Biochemist: The target is a protein containing a response regulator domain, and its site is a surface of helices, strands and loops. The binder is a helical miniprotein of 69 residues.

Target sequence: MEFVHPLEPILIIDDTKSSRDYLNQILTDLGYEDILECEDFDCAKPLLSEKSPKVIFLDVEIPDSEGSDILTYINNRYPHIHVVICFGHNSFENVENTWELGAKGVIAKPFNVQKVDTVMKRLELIE

Starting binder: MKKEEKKALEKAKFFVEAVFQYADGNKKIYKEALEMVKKKVEEIVEKLSPKDREIFKEKVEELREEFLQ

Predicted complex (target, then binder):
């Protein structure tokens, strides 16, 4: 029996294996099963059309130009995908920019089950 | 709900969630972060219908309860 959650597939874009593994484990513990991983956007770009992910966890720094370009690209071409920006070093001044570029959520590092669960539940209400 | 009111409600929820994410269980940081964004959140909430303001208040209380656990 294949379990299909309305927010699956989930795509994790993070260049650090331990971070990807940890977030994958948290999502798995929450009951998500269809989880894709990429280390960079070159890996992720073909998956956007081929796998049609519903949620992307994007580990980039905003307003870093590369991170902003990736978010803008996804939002312009795939506005139905819920992009969650993972931020490590604080800045509430960046929260408005993240919203303006089309992100549907933010999550502060370090990850934990409560933070991920909270974000995913809000995305379910949008869905 | 009007399209602009729906967008405003989602923006308000987005900012409040960012406050809770940033605070990460630290009450002092939560209070400081909330004060930093308070006027922006109030501006957004003021544009919401009374019904949507209640929905927003319920969401904030849910997050607060999760935060305090």

Structural biologist: Structures and outcomes alike are computed, with each verdict resting on how a predicted interface scores, not on an experiment.

Biochemist: The first step is Y22E, in binder helix 1. What happens?

Structural biologist: It is predicted to weaken binding, so the start remains the running best. Y22 rests against target F92, whereas the glutamate variant cannot be placed reliably. A charge is probably a poor partner for that ring.

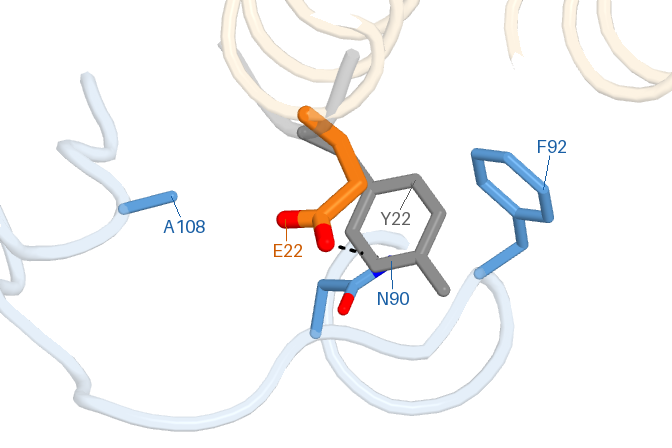
Y22E near target N90, F92 and A108, with the old side chain gray, the new one orange and target residues blue. Dashes in these pictures mark polar contacts in a single prediction; the description keeps to bonds found in a majority of the models.

Biochemist: And Q21S, next door?

Structural biologist: The predicted effect is positive, and it is carried forward. Glutamine lies against target I107 and K115 and hydrogen-bonds to the backbone of A108 and K115. Serine keeps the A108 bond with less bulk, which may let the helix settle better.

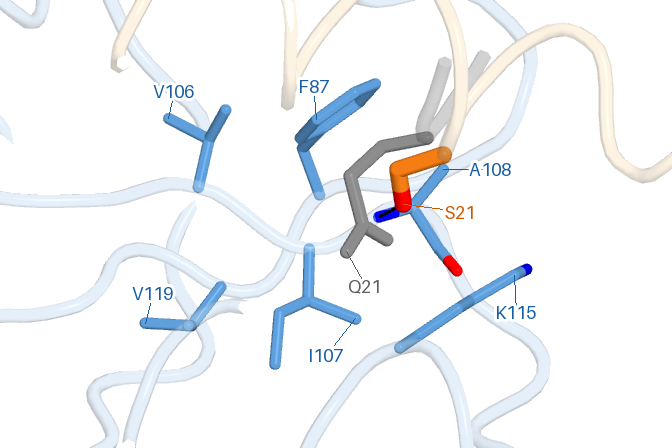
Q21S beside target I107, A108 and K115.

Biochemist: What about F15Y in helix 1 with D24E in the following loop?

Structural biologist: The pair is far inferior by the score and is dropped. Tyrosine keeps the contact with target E96 but loses V95. The longer acid at 24 gains a hydrogen bond to target N112 but gives up the salt bridge to K115. Neither substitution can be blamed alone.

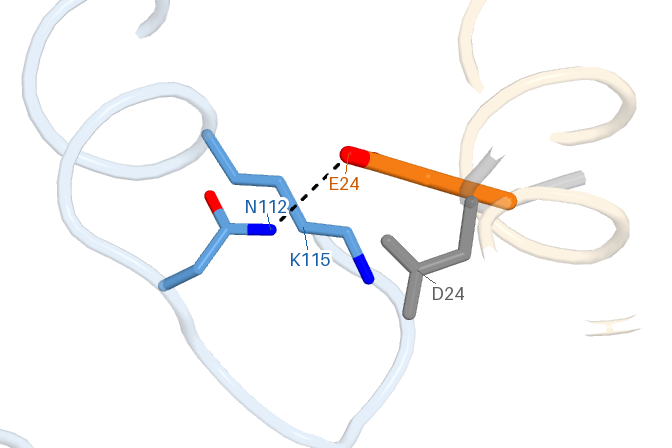
D24E with target N112 and K115.

Biochemist: How does Y22L fare?

Structural biologist: It is expected to reduce affinity, so tyrosine stays. In the running best, Y22 touches target F87, H89, F92 and A108 and hydrogen-bonds to the H89 backbone. Leucine reaches N90, F92 and A108 without that bond. Hydrophobicity alone apparently cannot replace the ring and its hydroxyl.

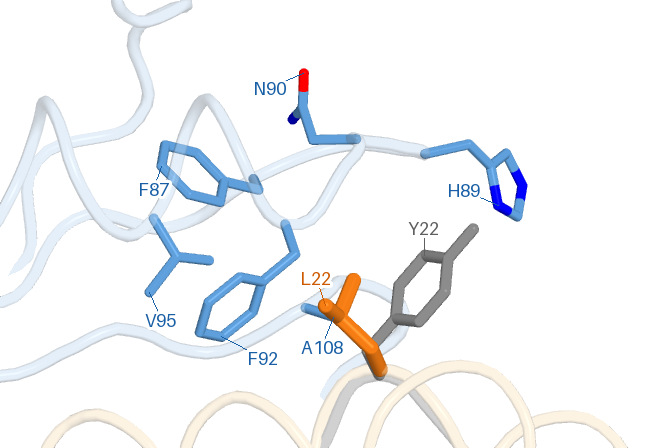
Y22L among target F87, H89, N90, F92 and A108.

Biochemist: What does reversing the loop's charge with D24R do?

Structural biologist: It is expected to hurt badly, and D24 is retained. Arginine hydrogen-bonds to target Q114, but aspartate's salt bridge with K115 is gone. A positive charge beside that lysine is probably unfavorable.

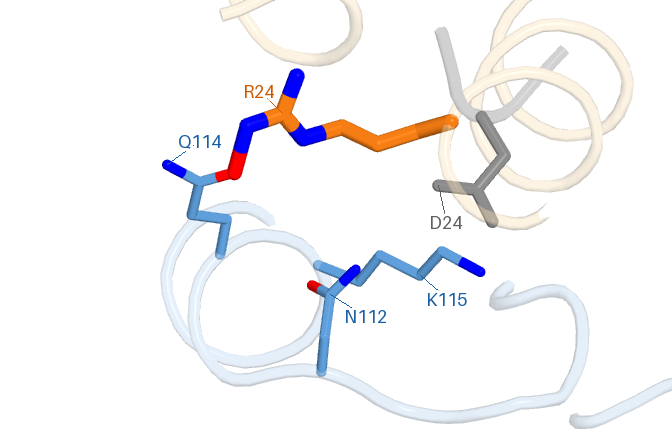
D24R near target N112, Q114 and K115.

Biochemist: And E17R, in helix 1?

Structural biologist: The predicted effect is negative, so glutamate remains. E17 contacts target T118 and forms a salt bridge with R122. Arginine puts a like charge close to R122, presumably turning attraction into repulsion.

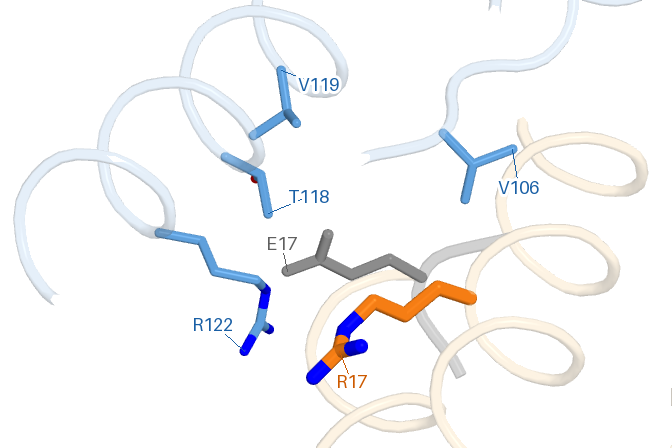
E17R beside target T118 and R122.

Biochemist: A18S adds a hydroxyl. What follows?

Structural biologist: The score is essentially level, and alanine stays. Both residues touch target V95, and the hydroxyl finds no hydrogen-bond partner on the target.

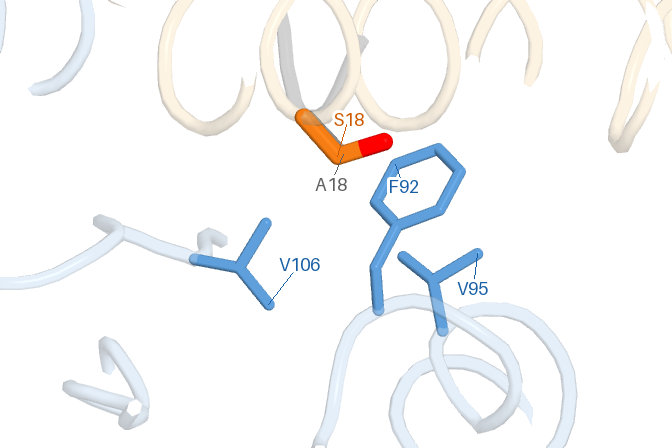
A18S with target F92, V95 and V106.

Biochemist: What about K11F, earlier in that helix?

Structural biologist: It is predicted to weaken binding greatly and is discarded. Lysine lies against target W99 and forms a salt bridge with E100. Phenylalanine keeps only the W99 contact, suggesting that a polar interaction matters here.

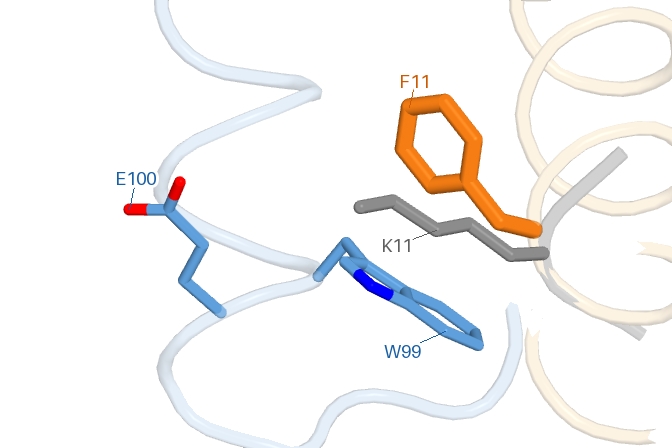
K11F beside target W99 and E100.

Biochemist: And K11W together with E17I?

Structural biologist: This step is far inferior by the score, so neither is kept. The substitutions remove the charges that pair with target E100 and R122. The modelled complex is too uncertain to show new contacts, and their separate effects are unknown.

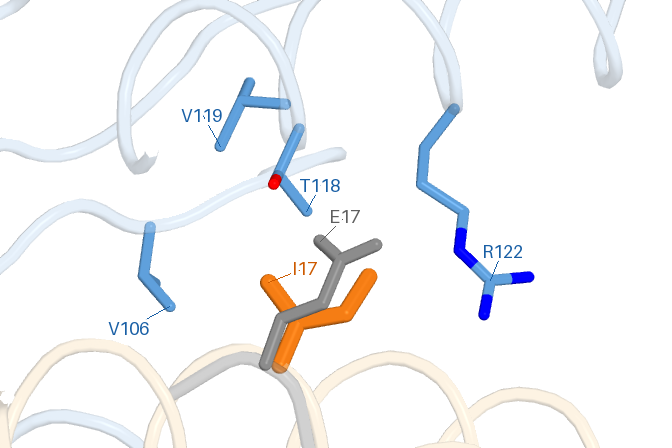
E17I near target T118, V119 and R122.

Biochemist: What happens with S21V?

Structural biologist: It is expected to hurt, and serine stays. Valine touches target V106, I107 and A108, but has no hydroxyl to bond with the A108 backbone. Binder K7, K13 and A18 also lose contacts, perhaps because the helix shifts.

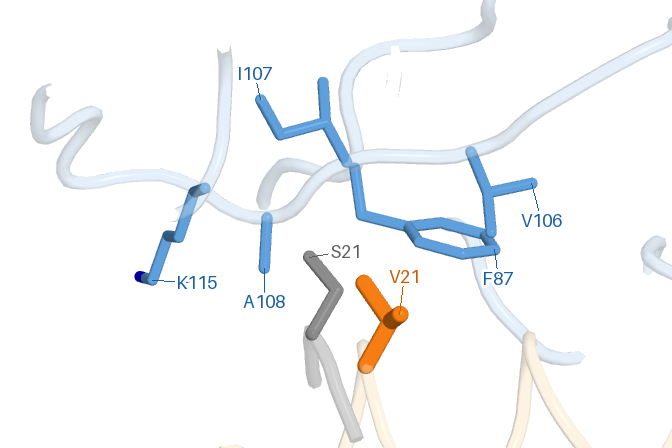
S21V against target V106, I107 and A108.

Biochemist: And F14L, in the middle of helix 1?

Structural biologist: The predicted effect is strongly negative, so F14 is retained. Its ring nestles among target V95, T98, W99 and the stretch from A103 to V106. Leucine may fill that pocket poorly, though the variant yields no dependable binding geometry to confirm this.

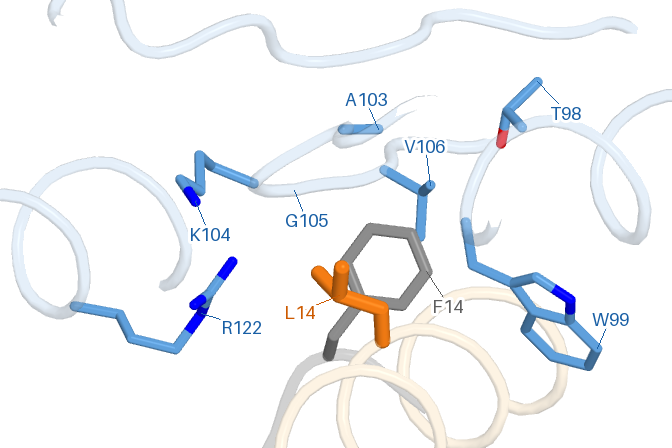
F14L among target T98, W99, K104 and V106.

Biochemist: How about its neighbor, with K13Q?

Structural biologist: It is expected to enhance affinity and joins the running best. Both side chains touch target R122, so removing the positive charge plausibly eases repulsion. Elsewhere, binder E10 gains a salt bridge to target K104, while binder Y22 loses its hold on H89.

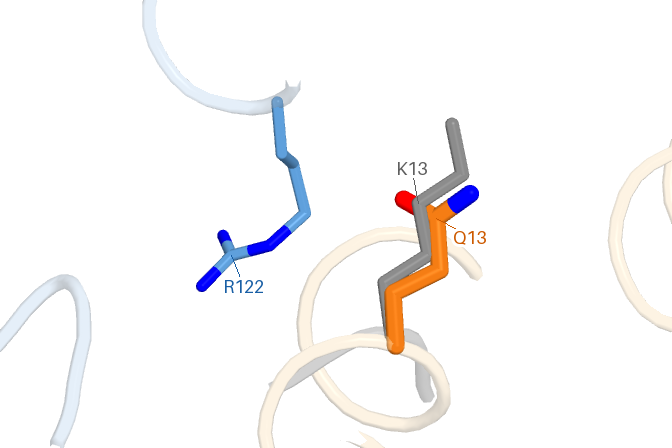
K13Q beside target R122.

Biochemist: What does A33I do in helix 2?

Structural biologist: Predicted binding is about unchanged, and alanine remains. Either residue meets target F92, so the extra bulk seems tolerated without adding anything.

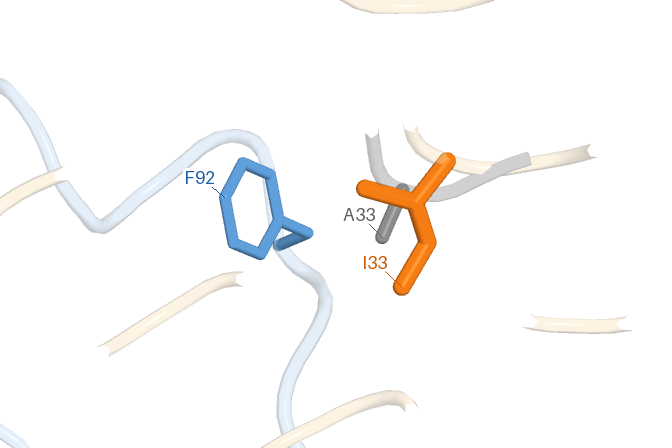
A33I beside target F92.

Biochemist: And S21V again, now with Q13 present?

Structural biologist: Here the predicted effect is neutral, and serine is kept. Valine exchanges hydrogen bonds to target A108 and K115 for packing against I107, K115 and T118. Its contacts differ from those in the earlier step, so the cost appears to depend on the surrounding design.

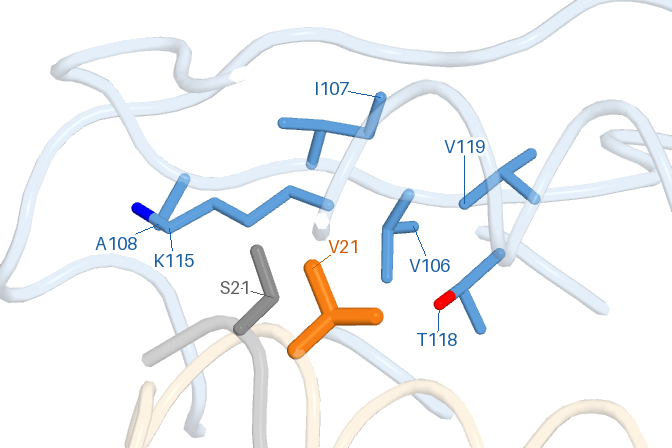
S21V near target I107, A108, K115 and T118.

Biochemist: What about K11H with F15L, a helical turn apart?

Structural biologist: The pair is superior by the score and enters the running best. Histidine loses lysine's salt bridge to target E100, but still lies against W99 and hydrogen-bonds to both E96 and W99. Leucine only grazes target V95 and E96, where phenylalanine makes fuller contact. The new bonds may outweigh those losses, but neither substitution appears alone, so the credit cannot be divided.

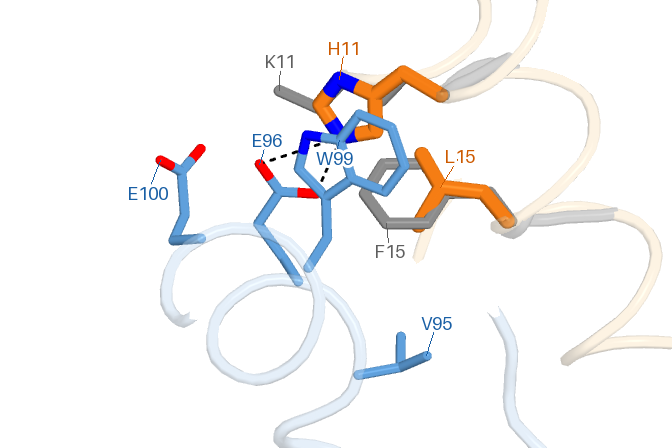
K11H and F15L with target V95, E96, W99 and E100.

Biochemist: And E10L with E17D, both in helix 1?

Structural biologist: They are predicted to weaken binding and are not kept. Leucine still touches target I126 but forfeits the salt bridge to K104. Aspartate preserves the bridge to target R122 but loses glutamate's packing against T118 and R122, probably because it is shorter. Either loss could be responsible.

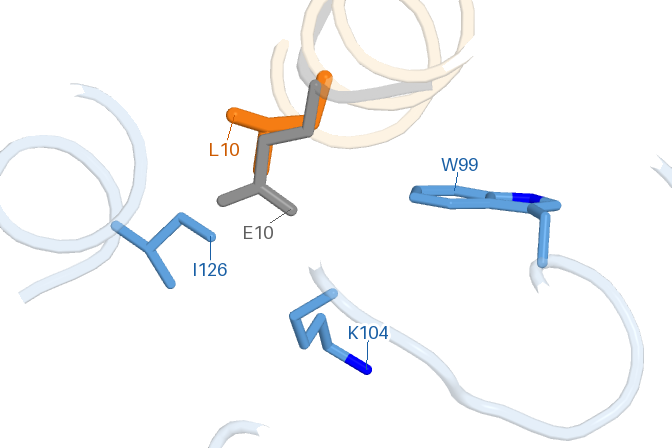
E10L near target W99, K104 and I126.

Biochemist: Which design is best overall?

Structural biologist: The one carrying K11H, K13Q, F15L and Q21S. It is far superior to the start by the score, and its interface is predicted with confidence.

Final binder: MKKEEKKALEHAQFLVEAVFSYADGNKKIYKEALEMVKKKVEEIVEKLSPKDREIFKEKVEELREEFLQ

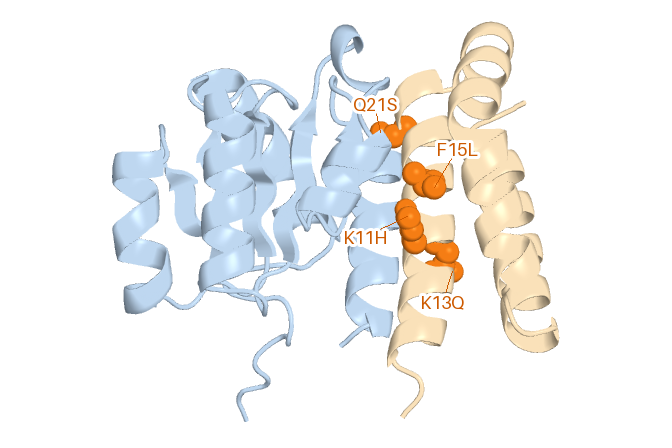
The whole final complex, with the target pale blue, the binder pale orange and side chains that differ from the start as orange spheres.

Biochemist: So what does this target want from a binder?

Structural biologist: The predictions favor an interface carried mainly by helix 1, with two aromatic anchors: F14 in the pocket by target V95, W99 and V106, and Y22 against target F87, F92 and A108. Binder V19, A33, M36 and V37 add nonpolar cover around target F92.

Around that core, they favor acids facing the target's positive charges: E17 at R122, D24 at K115 and, less certainly, E10 at K104. Neutral glutamine is preferred to lysine at binder position 13. At 21, a small serine can bond to the target backbone, and valine at best matches it. Position 11 seems to need both packing against target W99 and a polar link to a nearby acid, which histidine supplies in the design that also carries L15.

The predictions argue against swapping either aromatic anchor for leucine, putting an acid at 22, placing positive charges beside target R122 or K115, and trading salt bridges for purely hydrophobic contact.